This site on an M23 family metallopeptidase from Arcanobacterium phocae poses a mixed chemical problem. Its strands and loops place aromatic and aliphatic side chains among charged and polar ones, so a binder has to cover greasy surface while compensating polar groups for the water they lose.

Target sequence: MRQVPIRHRYDWPTGQPVKVIQPFSVGKYNWLPGHRGVDLDITQGKPIYAPAAGTIIYSGVLNDRQVISILHDDGIRTTYEPVIPAVVKGQRVQPHEIIGTVDGTHCAPSSCLHWGAKQGKNHYLNPLFLLEGPIVLLK

Starting minibinder, 86 residues: SLRDAIVKLDLQLELNDYSKVDVDKHLYISLNELQDILDGKYSEKESKRVIRKNVSQKDFVLNNFPLSPAVRKTMQTIYDMLEELA

The predicted pose of the binder on its target:
């Protein structure tokens, strides 16, 4: 069976392409060991931008780190950690709007940003695929 | 609110650097069930059954799983709210 999702292209939350330090790697089930997003090489204090329009559904401390999460208009949730927020829960954001700054103190030995994407309740996505234009998902 | 606590758990499970498979499986199952209640996917009778199931697991989850302090606090909040709904 074929499934063809329709979504618009996302931008880099780092404002420009950066190196991927830790790739996306999920197993058959969500509870298996893996990496539910990517880690992006970016210096502490650099701004982080909304990659697409959406609403902030989380902005605050989680597991002793600061986290932003956006529910985008296409139904994808994205997550950013660690980020000192410049936005609050309920706030609408547009592409390229600054949402916070990298808190590099949590990414030893180097500074990094976790960028996660989740479609619906149970489906983690490789967020790098959001940077491409419309895509076809074959099942 | 219960919705806020469920959002926290959902994000905590995404950001878990390393998971213990049995623990994470249980937490994901609870998350999905509770999200289905909030989404109105269960009848009132089914919702009560799921709430009672989760409450009955409280002591086992809190005392026998190696939960981080943050996840433990989130689960305690969820259980407190479920006990009020039961």
């Amino acid at each position: 069976m074929r499934q063809v999702p329709i979504r618009h292209r996302y931008d880099w939350p780092t404002g420009q392409p950066v190196k991927v330090i830790q790739p996306f790697s999920v197993g058959k089930y969500n509870w298996l060991p893996g990496h539910r997003g990517v880690d992006l090489d970016i210096t502490q204090g650099k701004p982080i931008y909304a990659p697409a329009a959406g609403t902030i559904i989380y902005s605050g401390v989680l597991n002793d780190r600061q986290v932003i999460s956006i529910l985008h208009d296409d139904g994808i949730r994205t997550t950013y950690e660690p980020v000192i927020p410049a936005v609050v829960k309920g706030q609408r954001v547009q592409p390229h709007e600054i949402i916070g700054t990298v808190d590099g103190t949590h990414c030893a030995p180097s500074s990094c940003l976790h960028w996660g994407a989740k479609q619906g309740k149970n489906h983690y996505l490789n967020p790098l695929f959001l940077l491409e234009g419309p895509i076809v998902l074959l099942k | 609110s219960l919705r806020d606590a469920i959002v926290k758990l959902d994000l905590q499970l995404e950001l878990n650097d390393y998971s213990k498979v049995d623990v994470d499986k249980h937490l994901y199952i609870s998350l999905n069930e509770l999200q289905d209640i909030l989404d109105g996917k269960y009848s009132e009778k089914e919702s009560k059954r799921v709430i009672r199931k989760n409450v009955s697991q409280k002591d086992f989850v809190l005392n026998n799983f190696p939960l981080s302090p943050a996840v433990r606090k989130t689960m305690q909040t969820i259980y407190d709210m479920l006990e009020e709904l039961a």

All structures and effects of edits described here are computed predictions, not measurements. Each variant is built on the best design so far and compared with it.

## Variant 1

Could Leu13Glu and Asp36Tyr give the binder a tighter hold on the target?

Prediction: No, a far looser hold is expected.

Binder Leu13 only grazes target Arg36 and Tyr124, while binder Asp36 forms a salt bridge with target Lys121. Tyrosine cannot supply that charge, which may matter, but the variant has no reliable modelled placement to confirm a cause. The starting design stays.

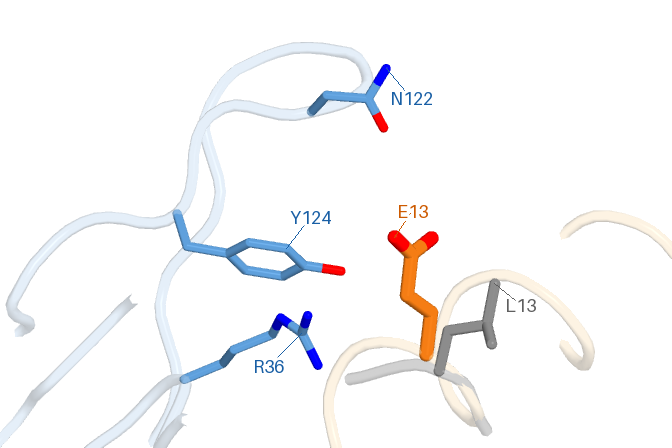
Leu13Glu is shown with the old side chain gray, the new one orange, and target Arg36, Asn122 and Tyr124 blue. The close-ups each come from a single predicted structure, whose polar contacts are dashed; only those that persist from model to model count as bonds in the text.

## Variant 2

What happens to binding when the binder carries Glu14Arg and Lys25Phe?

Prediction: Binding probably deteriorates sharply.

In the binder's first helix, Glu14 pairs with target Arg77 and hydrogen-bonds to target Thr79 and His114. In the second, Lys25 rests against target Trp31. Reversing the charge beside Arg77 plausibly causes repulsion, although the new contacts are too uncertain to read. Neither edit is kept.

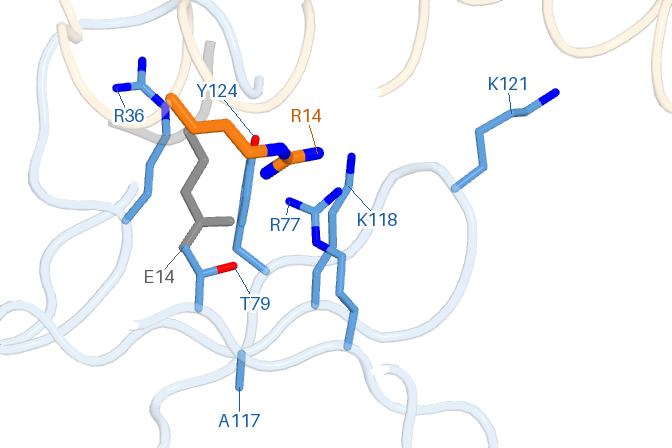
Glu14Arg is overlaid on the earlier pose, with target Arg77, Thr79 and Tyr124.

## Variant 3

After Asp10Ala and Asn16Arg, does binding go down?

Prediction: Yes, it is expected to fall steeply.

Alanine removes the carboxylate through which binder Asp10 bridges target Arg77 and Lys118. Binder Asn16, in a loop, skims target Arg36, so arginine there could bring like charges together. Either might hurt, but the complex cannot be modelled confidently. Both edits are dropped.

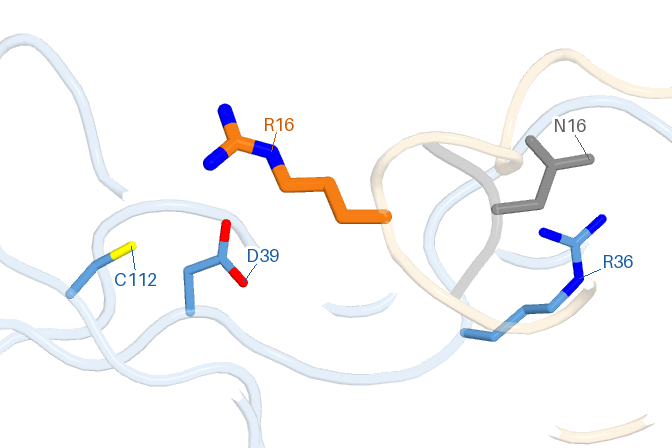
Asn16Arg is overlaid on the earlier pose, with target Arg36, Asp39 and Cys112.

## Variant 4

Could Asp24His and Asn32Tyr tighten the binder's hold?

Prediction: Yes, a tighter hold is expected.

Both sit in the binder's second helix. His24 keeps the aspartate's packing against target Trp31 and adds a hydrogen bond to its backbone. Asn32 touches target Lys121 and hydrogen-bonds to target Asn122; the larger tyrosine lies against both and bonds to target Asn30. Binder Asp17 also gains a salt bridge with target Arg36. Fuller engagement of these target loops probably helps, though neither edit can claim the credit alone. This becomes the best design so far.

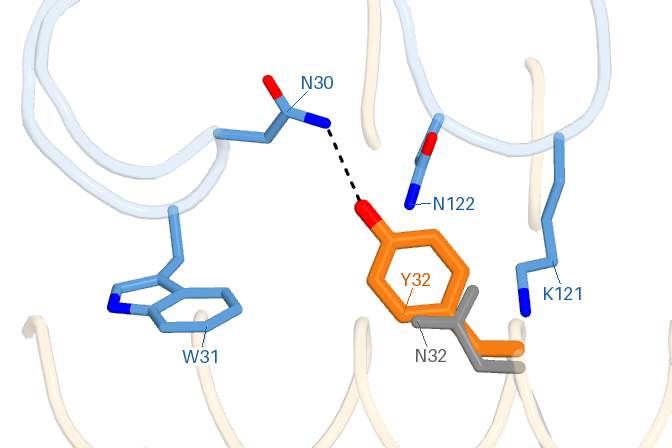
Asn32Tyr is shown with target Asn30, Trp31, Lys121 and Asn122.

## Variant 5

How does binding respond to Val7Leu and Glu84Lys?

Prediction: Binding probably improves.

In the binder's first helix, Val7 hardly reaches target Tyr58, whereas the longer leucine settles against both Ile57 and Tyr58 on a target strand. Position 84, in the binder's fourth helix, has no lasting target contact before or after. Added hydrophobic packing is the likelier explanation, though it is not tested alone. Both edits are carried forward.

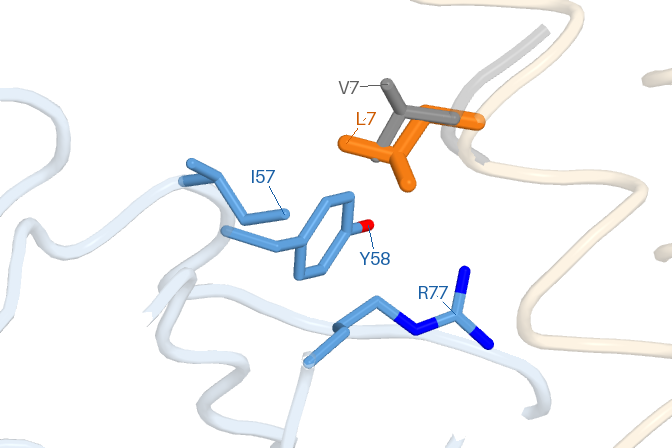
Val7Leu is shown with target Ile57, Tyr58 and Arg77.

## Variant 6

Does binding drop after His24Ala and Asn64His?

Prediction: No, it is expected to stay about level.

Binder Ala24 still touches target Trp31 but loses histidine's hydrogen bond to the backbone, suggesting that this bond contributes little. Position 64, in the binder's third helix, makes no steady target contact with either side chain. The best design so far is unchanged.

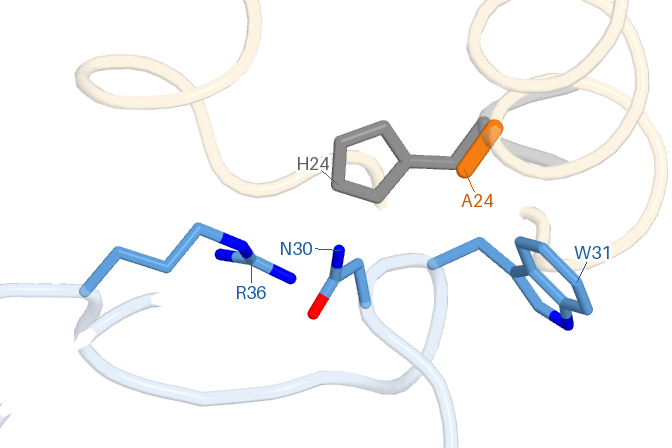
His24Ala is shown with target Asn30, Trp31 and Arg36.

## Variant 7

Could His24Ala with Arg49Glu give a tighter hold?

Prediction: No, the modelled hold stays similar.

Alanine again keeps contact with target Trp31 without the hydrogen bond, and binder Asp17 gains contact with target Pro33. Binder position 49, in the third helix, has no persistent target partner either way. Histidine again looks dispensable, hinting that Asn32Tyr matters more in variant 4. Neither edit is adopted.

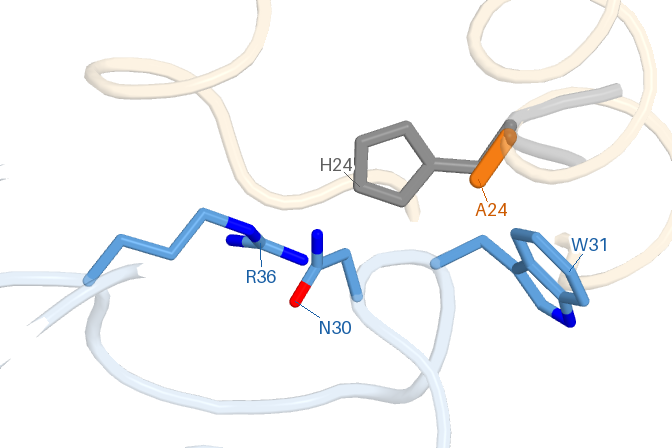
His24Ala appears alongside target Asn30, Trp31 and Arg36.

## Variant 8

What happens to binding with Leu11Asn and Asp17Ile?

Prediction: Binding probably deteriorates greatly.

Leu11, in the binder's first helix, nestles among target Tyr58, Leu62, Ser69 and Thr79. Asparagine bonds to Ser69 but packs only against Leu62. In the binder loop, isoleucine forfeits Asp17's salt bridge to target Arg36 and hydrogen bond to the backbone of target Gly34. Lost packing and lost charge pairing may both contribute. The edits are discarded.

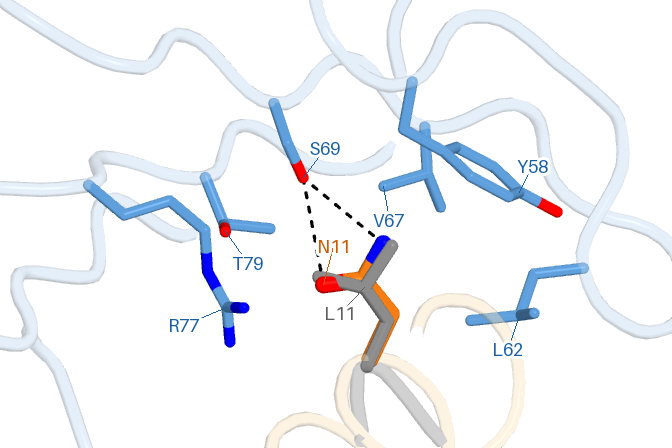
Leu11Asn is shown with target Tyr58, Leu62, Ser69 and Thr79.

## Variant 9

After Asp10Tyr and Leu15Met, does binding weaken?

Prediction: Yes, it is expected to weaken.

Binder Tyr10 lies against target Lys118 and Lys121 and bonds to the latter's backbone, but the salt bridges to target Arg77 and Lys118 disappear. Further along the first helix, Leu15 contacts target Val67, Glu81 and His114; methionine keeps Val67 and otherwise turns to target Leu62, Asn63 and Arg65. The new contacts apparently fail to repay the old. Neither edit is kept.

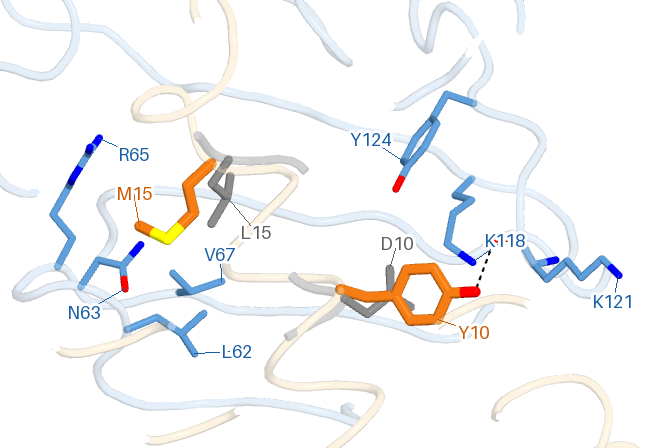
Leu15Met and Asp10Tyr are shown with target Leu62, Asn63, Arg65, Val67, Lys118 and Lys121.

## Variant 10

Could Leu15Gln and Tyr32Asp strengthen the binder's hold?

Prediction: No, a looser hold is expected.

Binder Gln15 hydrogen-bonds to target Glu81 and His114 but loses leucine's contact with target Val67. Binder Asp32 gains a salt bridge with target Lys121, giving up the ring's packing and its bond to target Asn30. Polar groups must shed water to pair, so these gains may be worth less than the packing they replace. Both edits are dropped.

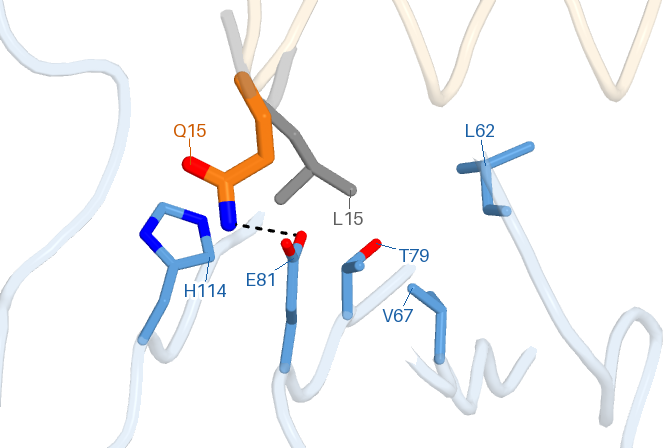
Leu15Gln is shown with target Val67, Glu81 and His114.

## Variant 11

What do Leu11Gln and Tyr32Phe do to binding?

Prediction: Binding probably becomes much weaker.

Binder Gln11 touches target Tyr58 and bonds to target Ser69, but lacks leucine's packing against target Leu62 and Thr79. Without a hydroxyl, binder Phe32 cannot bond to target Asn30, and it retains contact only with target Asn122. A polar residue again seems ill suited to binder position 11, though either edit could contribute. Neither is retained.

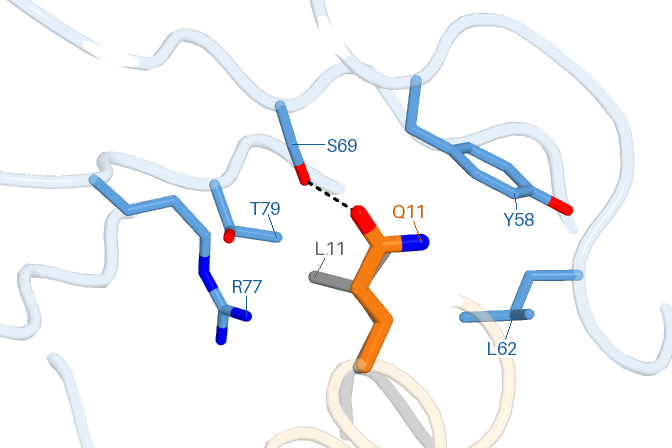
Leu11Gln is shown with target Tyr58, Leu62, Ser69 and Thr79.

## Variant 12

Does binding go down after Asp10Ser and Asp17Ser?

Prediction: Yes, modelled binding goes down.

Binder Ser10 offers a hydrogen bond to target Arg77 in place of salt bridges to it and target Lys118. Binder Ser17 lets go of target Gly34 and Arg36. Although binder Asn16 gains a bond to target Asn63, short neutral side chains seem a poor substitute for carboxylates near these positive charges. Both aspartates stay.

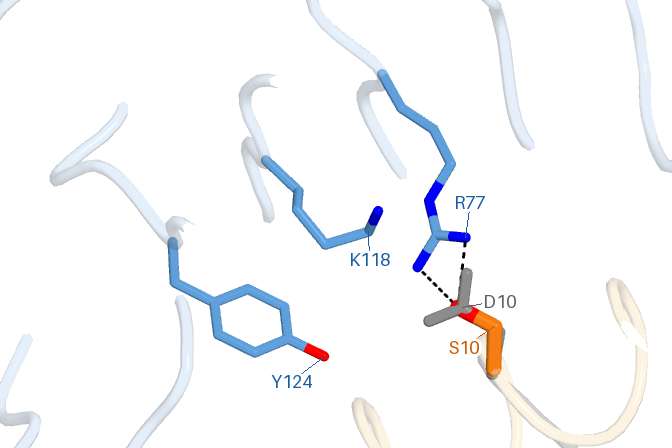
Asp10Ser is shown with target Arg77, Lys118 and Tyr124.

## Variant 13

Could Asp10Pro and Asp36Met produce a tighter hold?

Prediction: No, the expected hold is far looser.

These edits remove the binder charges that Asp10 presents to target Arg77 and Lys118, and Asp36 to target Lys121. Proline also lacks a backbone amide hydrogen and may disrupt the first helix. With no dependable placement for the variant, these remain inferences. Both edits are set aside.

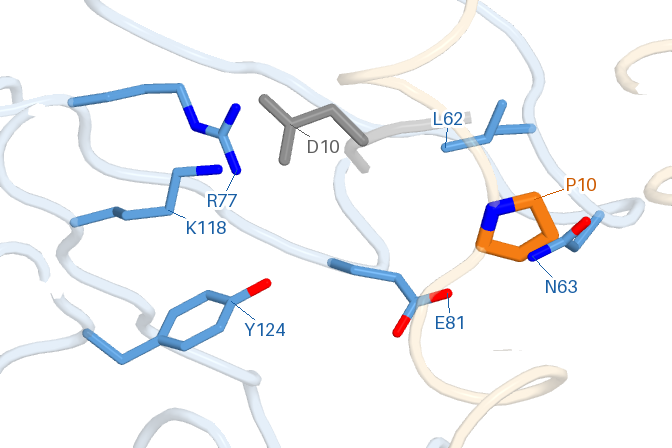
Asp10Pro is overlaid on the earlier pose, with target Arg77, Lys118 and Tyr124.

## Variant 14

What happens when the binder carries Asp10Trp and His24Trp?

Prediction: Binding probably deteriorates severely.

Binder Trp10 leans on target Lys118 and Lys121 but cannot replace the aspartate's salt bridges, and nearby binder Glu14 leaves target Thr79 and pairs with Lys118. Binder Trp24 only brushes target Trp31, losing histidine's packing and hydrogen bond. The bulky rings may disturb the fit as well as cost a useful charge. Neither is kept.

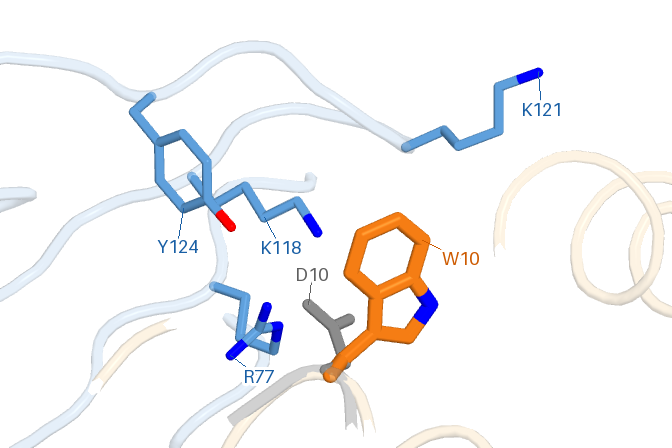
Asp10Trp is shown with target Arg77, Lys118 and Lys121.

## Variant 15

After Glu14Gly and Tyr28Leu, does binding fall?

Prediction: Yes, a large fall is expected.

Binder Gly14 bonds to target His114 through its backbone, but glutamate's links to target Arg77, Thr79 and Tyr124 vanish. In the second helix, Leu28 still touches target Asn30 and Trp31 but loses tyrosine's hydrogen bonds to target Arg36 and Tyr124. The binder shifts position, suggesting lost anchoring, and glycine may also destabilize its helix. The edits are discarded.

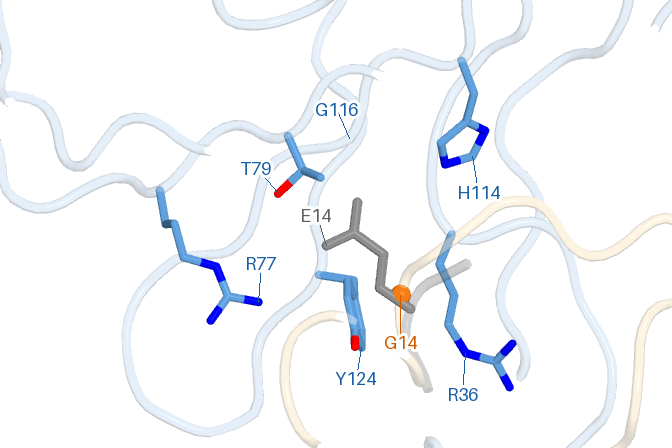
Glu14Gly is shown with target Arg77, Thr79, His114 and Tyr124.

## Variant 16

Could Leu11Glu and Leu15Ser give the binder a firmer hold?

Prediction: No, the modelled hold is much looser.

Binder Glu11 forms a salt bridge with target Arg77 and hydrogen bonds with target Ser69 and Thr79, while binder Ser15 bonds to target Arg65. Most of the leucines' packing is gone, however, and binder Asp17 loses its target partners. Polar pairing seems unable to replace nonpolar cover over these strands. Both leucines stay.

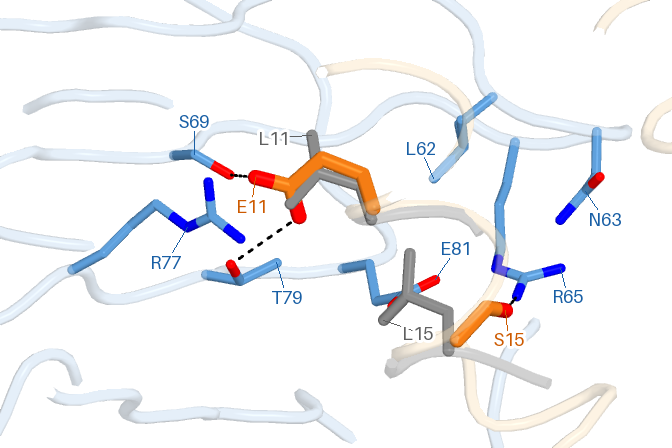
Leu11Glu and Leu15Ser are shown with target Leu62, Arg65, Ser69, Arg77 and Thr79.

## Variant 17

How does binding change with Leu7Phe and Glu14Gln?

Prediction: Binding probably deteriorates.

Binder Phe7 meets target Ile57 and Tyr58, as leucine does. Neutral binder Gln14 trades the salt bridge with target Arg77 for a hydrogen bond, and leaves target Thr79 and His114 for the backbones of target Arg36 and Ala117. The lost charge is a plausible cause, but binder Asp4 also parts from target Lys89, and phenylalanine may play a role. Neither edit is kept.

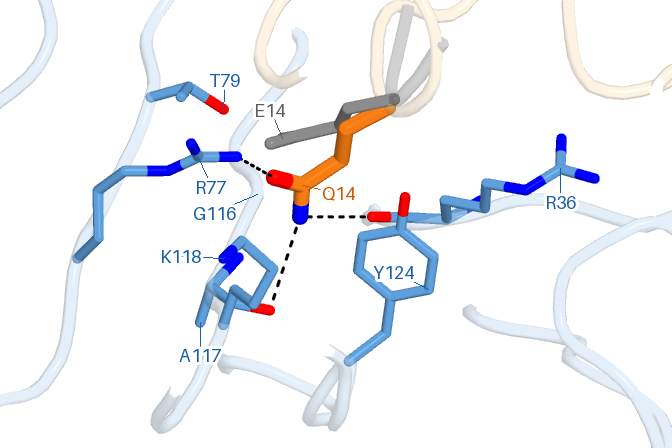
Glu14Gln is shown with target Arg36, Arg77, Thr79 and Ala117.

## What this target wants

The best design overall is variant 5, which carries Val7Leu, Asp24His, Asn32Tyr and Glu84Lys. It is predicted to bind far better than the start, with a confidently modelled interface.

Final sequence: SLRDAILKLDLQLELNDYSKVDVHKHLYISLYELQDILDGKYSEKESKRVIRKNVSQKDFVLNNFPLSPAVRKTMQTIYDMLEKLA

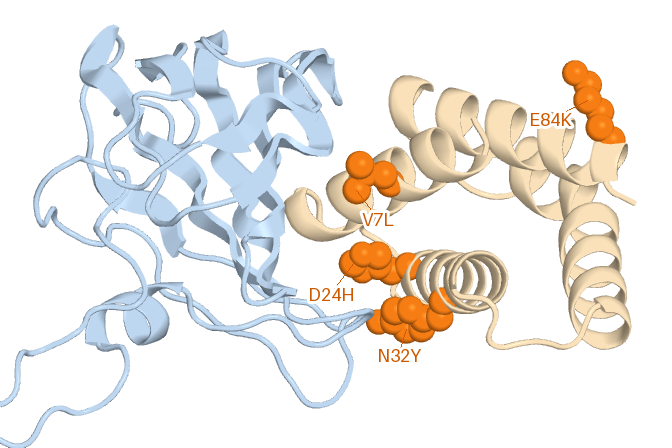
The final complex is shown with the target pale blue, the binder pale orange, and side chains that differ from the start as orange spheres.

The predictions favor a first helix that combines hydrophobic and acidic side chains. Binder leucines 7, 11 and 15 cover the target surface around Ile57, Tyr58, Leu62 and Val67. Binder Asp10 and Glu14 meet the positive patch of target Arg77 and Lys118, and Asp17 in the following loop pairs with target Arg36.

In the second helix, they favor tyrosines at 28 and 32, which both pack and hydrogen-bond against target loops, and retaining Asp36 opposite target Lys121. Binder position 24 accepts histidine or alanine, while 49, 64 and 84 make no steady contact.

Because the edits come in pairs, these individual preferences are inferred. Taken together, the predictions argue against polar replacements at binder positions 11 and 15, against removing or reversing the interface's negative charges, and against proline or glycine in the first helix.